# A nanobody against Staphylococcus aureus ribosomal protein S2

Our target is 30S ribosomal protein S2 from Staphylococcus aureus: MAQSSGFQGLAGPRGAPDDLKKLTGVSGAIEKKFNDLGIFHYWQLAELNHDTAHQIGEEVGLPSRADGWVAQAKAMTAEAE

Our starting nanobody, numbered sequentially along its chain like the target, is: QVQLQESGGGLVQAGGSLRLSCAASGRTSSIYAMGWFRQAPGKEREFVAAIGMRRGGTNYADSVKGRFTISRDNAKNTVYLQMNSLKPEDTAVYYCAAILRLSDGGLDTYWGQGTQVTVSS

Structure prediction before any mutation:
């Protein structure tokens, strides 16, 4: 898989972080785990391929939710507001 | 709750075209976006295309850009996937997905039962 639009963890948010708790099953604790992995924005989740999304899901403790999160993140990036 | 009904799948020769439909029923006012995923035998589900319900923004997987077009009928809560220049690697079960925005601001995802697309060489 090419990395031109793939997952990239950030040292901190680019501007105001997105509210990742809008994603199904994401509590404040899970959001913190995303943030610890350098994920602050929907676009970062939206660009993940399937394998990377599931790996991140395992790391935050909700692997079965990963496909849903990618779908939700893509929807959030496609529709502002 | 929302129910999704896919249709339009089938067997087609490589280079051919198919048009999938997904009609949403039930509490459709909560739908924020709709789209398509697919799952080929022995592979994991992958994203194909999505369209937003308010602004109509679209998003496509790189593997289908230029060949597939997602669109929406404003009046019918129905999305379509026009699939052109089909290749054997497009063979998969295609699932419609709806992203709902709940009253507390959270999201939820509903999946259809899937429709089989088979592209023969």
């Amino acid at each position: 898989m090419a990395q031109s639009s793939g997952f990239q963890g950030l040292a901190g948010p680019r501007g105001a972080p997105d509210d990742l708790k809008k994603l199904t099953g994401v509590s404040g604790a899970i959001e913190k785990k995303f943030n610890d992995l350098g994920i602050f924005h929907y676009w970062q989740l939206a660009e993940l391929n399937h394998d990377t999304a599931h790996q991140i899901g395992e790391e935050v403790g909700l692997p079965s939710r990963a496909d849903g999160w990618v779908a939700q993140a893509k929807a959030m990036t496609a529709e502002a507001e | 709750q929302v129910q999704l009904q896919e249709s339009g799948g089938g067997l087609v020769q490589a280079g051919g075209s198919l048009r999938l439909s997904c009609a949403a029923s039930g509490r459709t006012s909560s739908i924020y976006a709709m789209g398509w995923f697919r799952q080929a035998p022995g592979k994991e589900r992958e994203f194909v295309a999505a369209i937003g319900m308010r602004r109509g923004g679209t998003n496509y997987a790189d593997s289908v850009k230029g060949r597939f077009t997602i669109s929406r009928d404003n009046a019918k809560n129905t999305v379509y996937l026009q699939m052109n220049s089909l290749k054997p690697e497009d063979t998969a079960v295609y699932y419609c997905a709806a992203i709902l925005r709940l009253s507390d601001g959270g999201l939820d995802t509903y999946w259809g039962q899937g429709t089989q697309v088979t592209v023969s060489s």

Every structure and binding outcome here is computed rather than measured.

## The CDR3 loop

We begin with G106S+T109P, whose likely effect is that binding gets weaker. Both edits restrict the backbone of CDR3, but neither the starting design nor the mutant has a reliable modelled pose, so we have no contacts to explain the result.

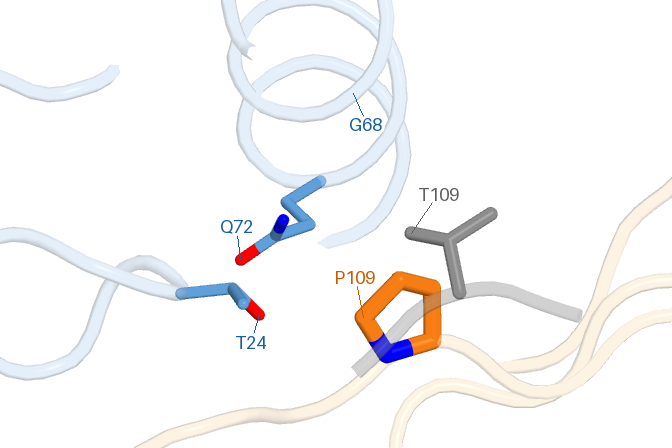
T109P beside the target's Thr24, Gly68 and Gln72, with the old side chain in gray, the new one in orange and target residues in blue. Throughout, dashed lines are the polar contacts of just the one model drawn; some don't hold up in repeat predictions, and the text doesn't count them.

Following D104S+D108Y, the complex shows impaired binding in the prediction. Removing these negative charges from CDR3 still leaves the nanobody without a settled position.

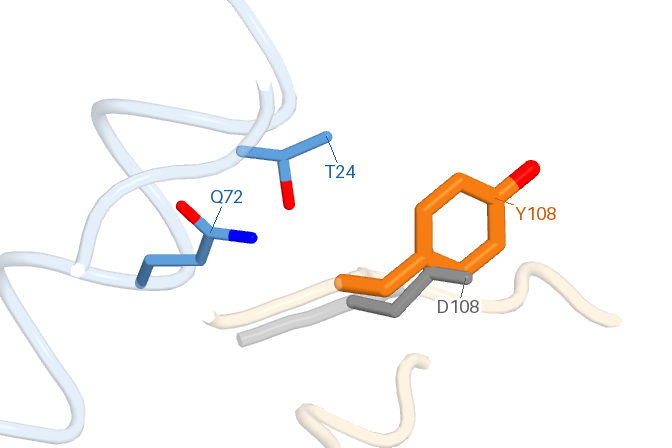
D108Y with the target's Thr24 and Gln72.

L107I+T109R makes predicted binding weaker. We reshape a hydrophobic side chain and add a positive charge, but the pose stays uncertain. The starting design remains our baseline.

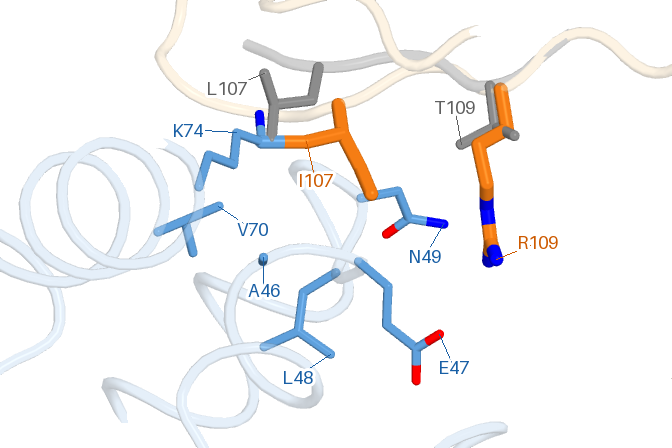
L107I+T109R, with the old binder laid onto the new pose, near the target's Ala46 to Asn49, Val70 and Lys74.

## Contacts from CDR1, CDR2 and CDR3

The N59I+L107Y mutant should bind the target far more avidly than the baseline. Now a well-defined pose appears. In CDR2, Ile59 rests against the target's helical Lys74, Thr77 and Ala78. In CDR3, Tyr107 packs against the target's Lys22, Gln72 and Met76, while its backbone hydrogen-bonds to the Lys22 backbone and to Thr24.

Both side chains offer nonpolar surface, which plausibly suits the methyl groups, methionine and lysine stems they meet. We cannot divide the credit, and we carry both forward as the new baseline.

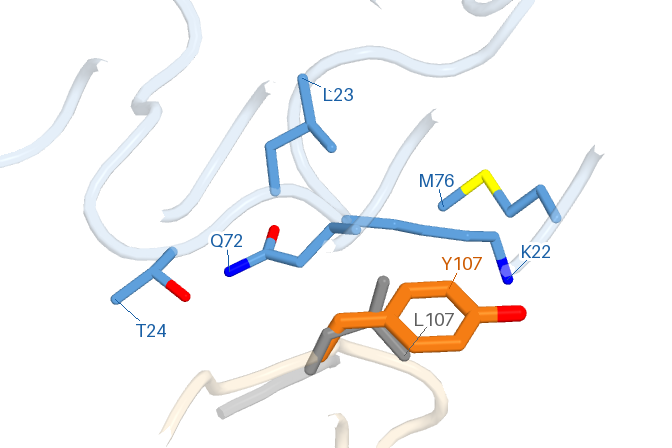
L107Y with the target's Lys22, Leu23, Thr24, Gln72 and Met76.

The likely effect of Y32V+I59N is that binding gets much weaker. In the baseline, Tyr32 of CDR1 lies against the target's Ala75 and Glu79. Shrinking it while returning position 59 to polar asparagine disturbs both patches, and the pose becomes uncertain.

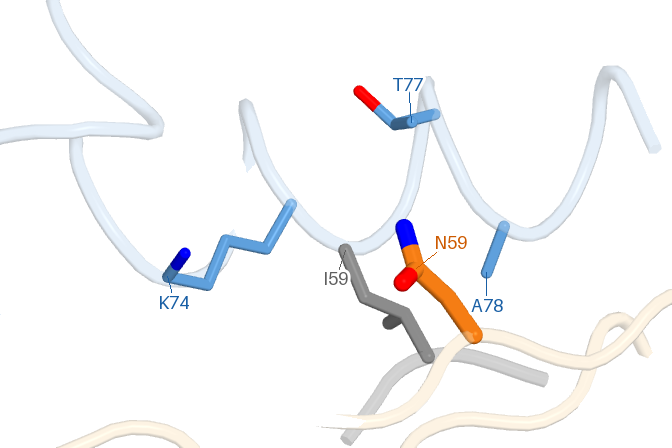
I59N with the target's Lys74, Thr77 and Ala78.

Following Y32H+Y107N, the modelled complex shows severely impaired binding. Both tyrosines give way to smaller polar residues, and no dependable pose remains. Lost packing is a reasonable inference, though either edit could be responsible.

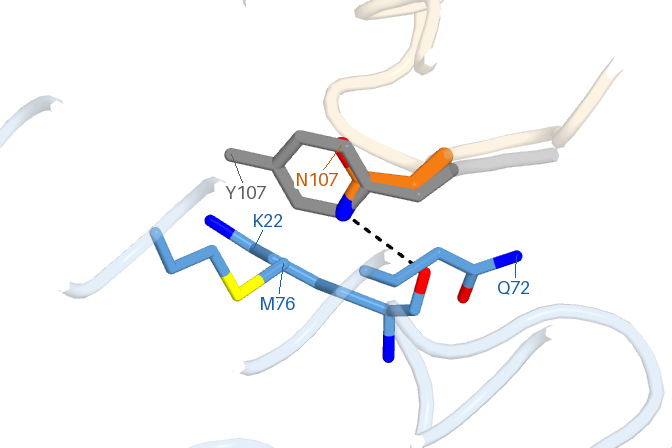
Y107N with the target's Lys22, Gln72 and Met76.

## Small side chains around the interface

G105Y makes predicted binding much weaker. The tyrosine only grazes the target's Lys22, as the glycine did, and the changes come elsewhere. The binder's Arg45 loses its salt bridge to the target's Asp67, and its Trp111 leaves the target's Ala71. A backbone hydrogen bond to the target's Glu79 also passes from Gly52 to Arg54. Perhaps the loop needs glycine's flexibility to seat the rest of the nanobody.

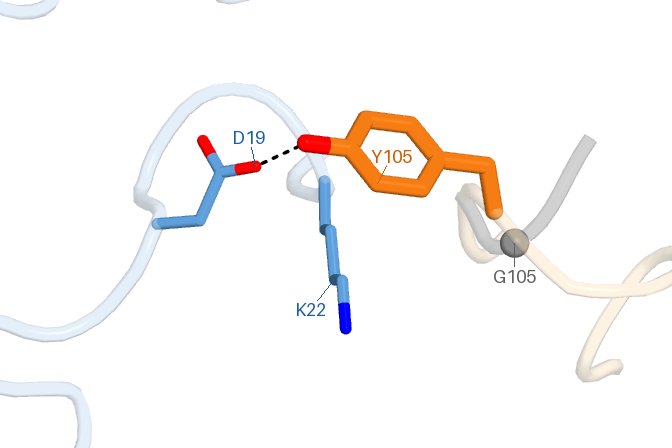
G105Y with the target's Asp19 and Lys22.

The A50S mutant should bind much less avidly than the baseline. Ala50 of CDR2 just brushes the target's Ala78, and serine makes no lasting contact. The binder's Thr109 and Trp111 lose their packing on the target's Gly68 and Ala71, respectively. The same Gly52-to-Arg54 exchange occurs, and the binder's Asp108 gains a hydrogen bond to the target's Thr24. One added hydroxyl seems to shift the whole fit, for reasons the local contacts don't reveal.

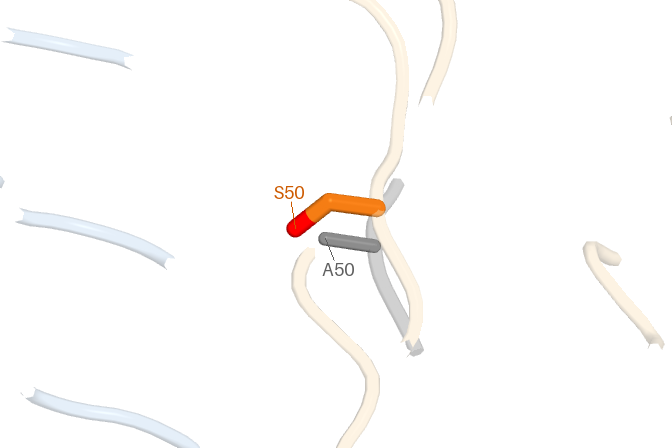
A50S, with no target residue close enough to draw.

The likely effect of G56D+T109L is that binding gets far weaker. The binder's Thr109 hydrogen-bonds to the target's Gln72 and the backbone of Gly68, which a leucine side chain cannot do. Meanwhile, Asp56 puts negative charge where glycine skimmed the target's Glu79. Either could explain why the pose is no longer reliable.

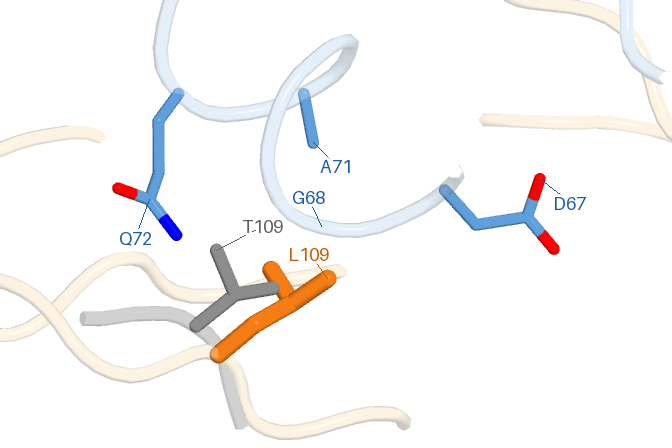
T109L with the target's Asp67, Gly68, Ala71 and Gln72.

Following A33T+G106P, the complex is expected to show greatly impaired binding. The binder's Ala33 sits against the target's Ala75, where threonine may be too bulky, and proline stiffens CDR3 where Gly106 lightly touched the target's Lys22. The mutant finds no clear pose.

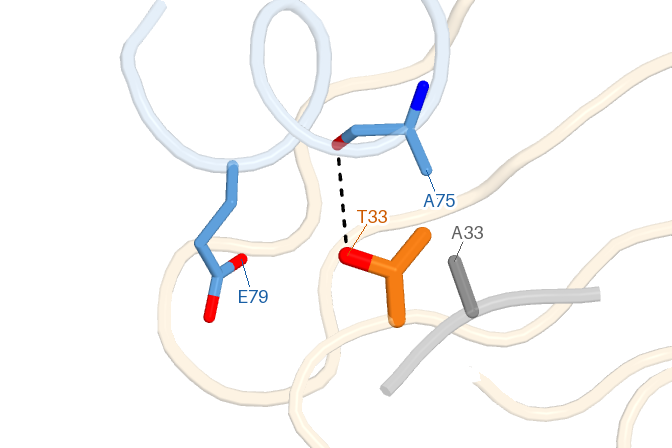
A33T with the target's Ala75 and Glu79.

## Around the target's Glu79

R54I+R55T makes predicted binding stronger. Arg54 of CDR2 hardly met the target's Glu79, whereas Ile54 packs against it and hydrogen-bonds to it through the backbone. Thr55 keeps the backbone bond and packing that Arg55 had with Glu79, gives up the target's Glu81, and adds hydrogen bonds to Glu79's side chain and backbone. The binder's Gly52 loses its own bond there.

We might expect arginines to suit an acidic patch, but neither formed a salt bridge. Shorter side chains seem to let the loop fit the glutamate more closely. This pair joins the baseline.

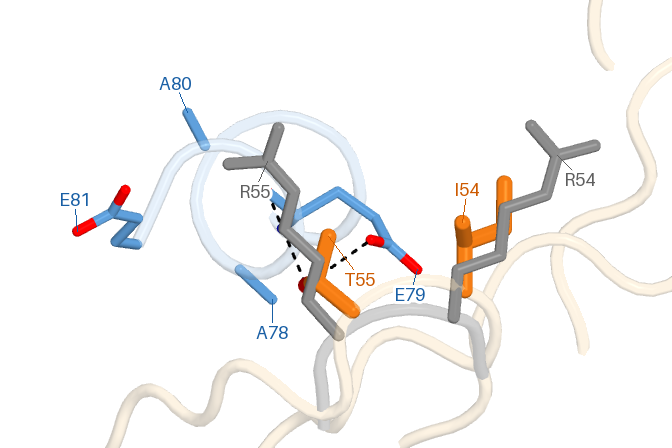
R54I+R55T with the target's Ala78, Glu79, Ala80 and Glu81.

The Y32N+G52Y mutant should bind far less avidly than this baseline. Tyr32 now covers the target's Ala75, Met76 and Glu79, and Gly52 lies just beside the target's Ala78 and Glu79. We remove a ring from a packed site and add one where there may be no room, and the pose becomes uncertain.

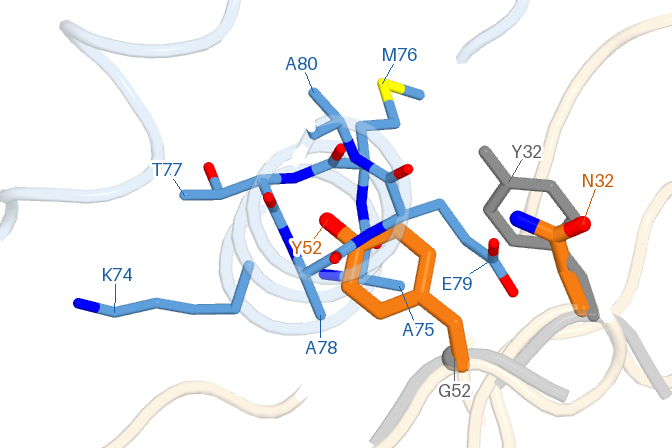
Y32N+G52Y, laid onto the earlier design's pose, with the target's Lys74 to Ala80.

The likely effect of Y32L is that binding gets much weaker. Here we see position 32 in isolation. Leucine still touches the target's Glu79 but loses Ala75 and Met76. Being hydrophobic is apparently not enough without the reach and broad face of tyrosine.

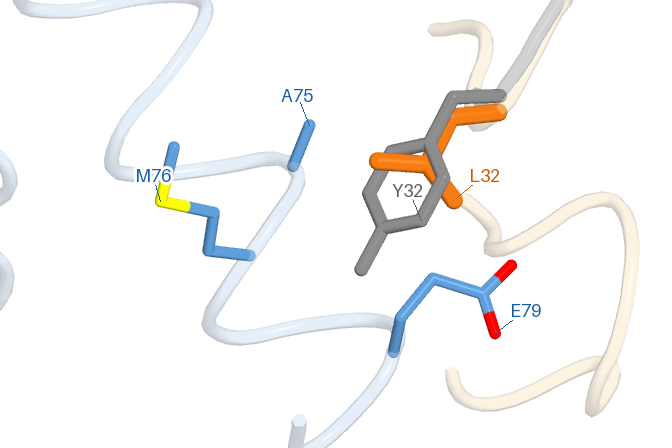
Y32L with the target's Ala75, Met76 and Glu79.

Following Y32P, the modelled complex shows sharply impaired binding and no trustworthy pose. Proline removes the aromatic ring from that same patch and may also distort CDR1.

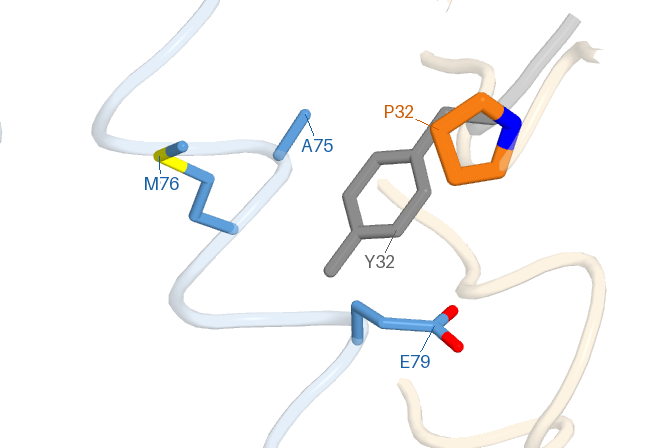
Y32P with the target's Ala75, Met76 and Glu79.

I54R+D108Q makes predicted binding far weaker. Arg54 keeps the backbone bond to the target's Glu79 but loses isoleucine's packing. Gln108, like the aspartate before it, only skims the target's Thr24 and Gln72. These modest changes don't fully explain so large a drop.

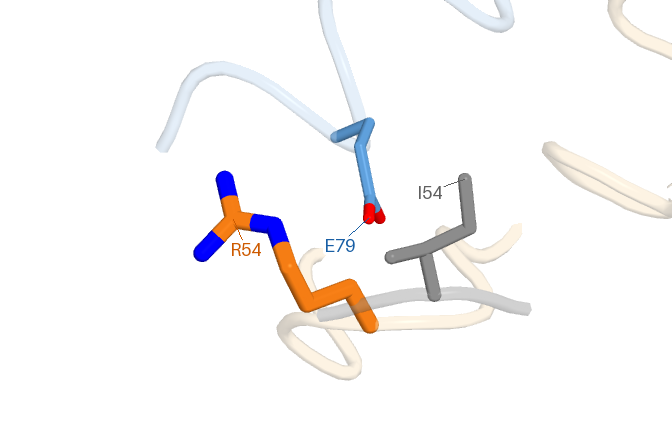
I54R with the target's Glu79.

The M53F mutant should bind more avidly than the baseline. Methionine and phenylalanine both hydrogen-bond to the target's Glu79 through the backbone, and the binder's Thr55 actually loses its packing there. The contacts don't account for the gain, though the ring might help steady CDR2. We keep Phe53 in the baseline.

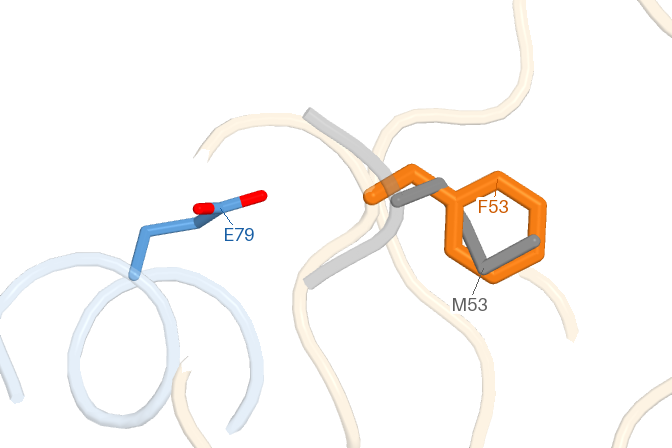
M53F with the target's Glu79.

## Along the target's Lys74–Glu79 helix and beside Lys22

The likely effect of I54R+I59N is that binding gets weaker. Arg54 again loses packing on the target's Glu79, and the binder's Thr55 loses its bond to that residue's backbone. Asn59 still touches the target's Thr77 and Ala78 and gains a hydrogen bond to the Lys74 backbone, but gives up isoleucine's packing on Lys74 and Glu81. The pose survives, yet the new polar contact apparently fails to repay the combined losses.

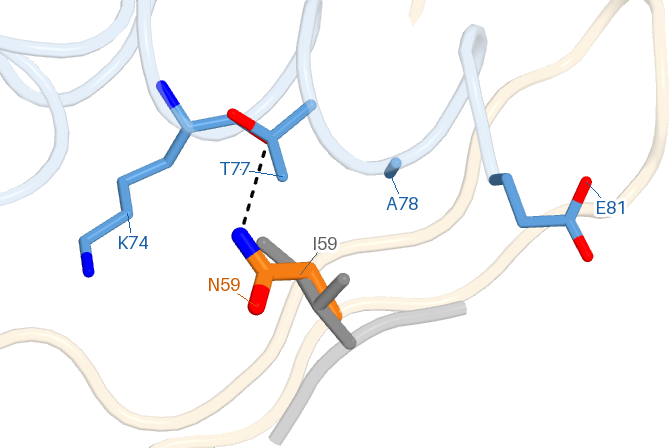
I59N with the target's Lys74, Thr77, Ala78 and Glu81.

Following I51T+Y107G, the complex is predicted to show heavily impaired binding, with no settled pose. The binder's Ile51 makes only glancing contact with the target's Ala78, while glycine at 107 removes the ring that lay against the target's Lys22, Gln72 and Met76. That ring is the likelier cause, although threonine could also unsettle CDR2.

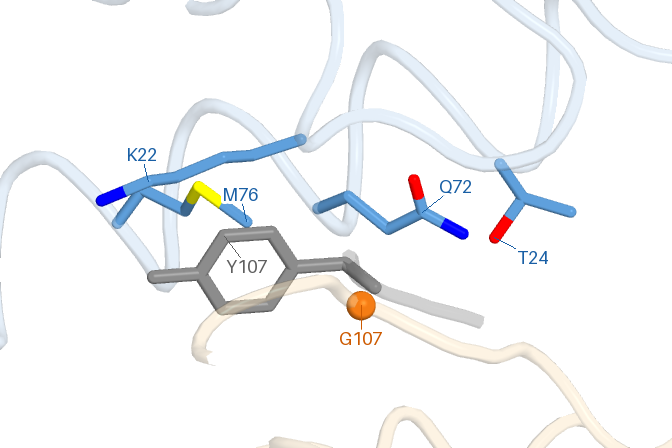
Y107G with the target's Lys22, Thr24, Gln72 and Met76.

G52H makes predicted binding much weaker. This edit alone is enough to leave the pose uncertain. The binder's Gly52 scarcely touches the target's Ala78 and Glu79, so its value probably lies in taking up little space or allowing the loop to turn.

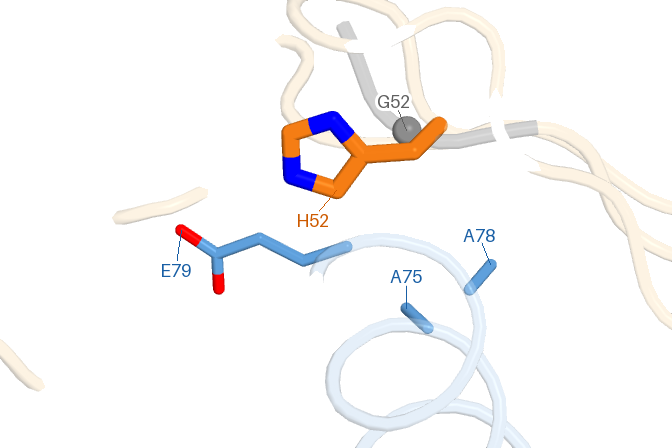
G52H with the target's Ala75, Ala78 and Glu79.

## What this target wants

Our best design carries M53F+R54I+R55T+N59I+L107Y and is predicted to bind far more strongly than the starting nanobody, in a well-defined pose.

Its sequence is: QVQLQESGGGLVQAGGSLRLSCAASGRTSSIYAMGWFRQAPGKEREFVAAIGFITGGTIYADSVKGRFTISRDNAKNTVYLQMNSLKPEDTAVYYCAAILRLSDGGYDTYWGQGTQVTVSS

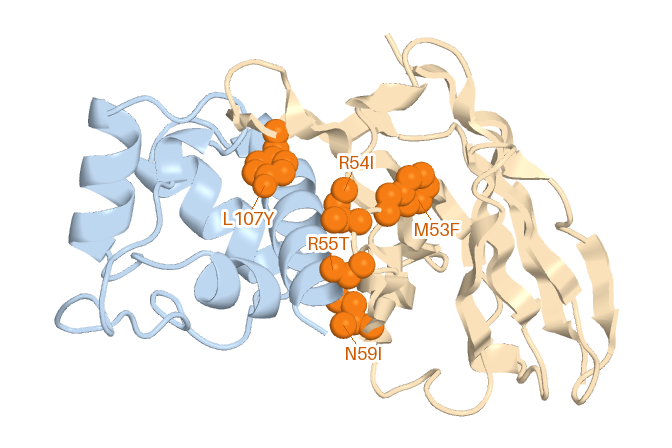
The whole final complex, with the target in pale blue, the binder in pale orange and side chains that differ from the start as orange spheres.

The predictions favor a binder that covers the target's helix from Asp67 to Glu79 and reaches across to Lys22 and Thr24. They favor tyrosine at binder position 32, over Ala75, Met76 and Glu79, and at 107, against Lys22, Gln72 and Met76. Nonpolar Ile59 suits the patch around the target's Lys74, Thr77 and Ala78, although it and Tyr107 are only ever edited alongside other positions.

At the target's Glu79, the models prefer hydrogen bonds from the CDR2 backbone, with aromatic Phe53, nonpolar Ile54 and hydroxyl-bearing Thr55. The binder's Thr109 supplies polar contacts to the target's Gly68 and Gln72. Its Ala33, Ile99 and framework residues Phe37, Phe47 and Trp111 add packing along the helix, while Glu44 and Arg45 meet the target's His50.

The predictions argue against shrinking either tyrosine, putting serine at binder position 50, adding rings in place of Gly52 or Gly105, or restoring arginine at 54 simply because the target is acidic there. They favor leaving these small residues small, even where they hardly touch the target.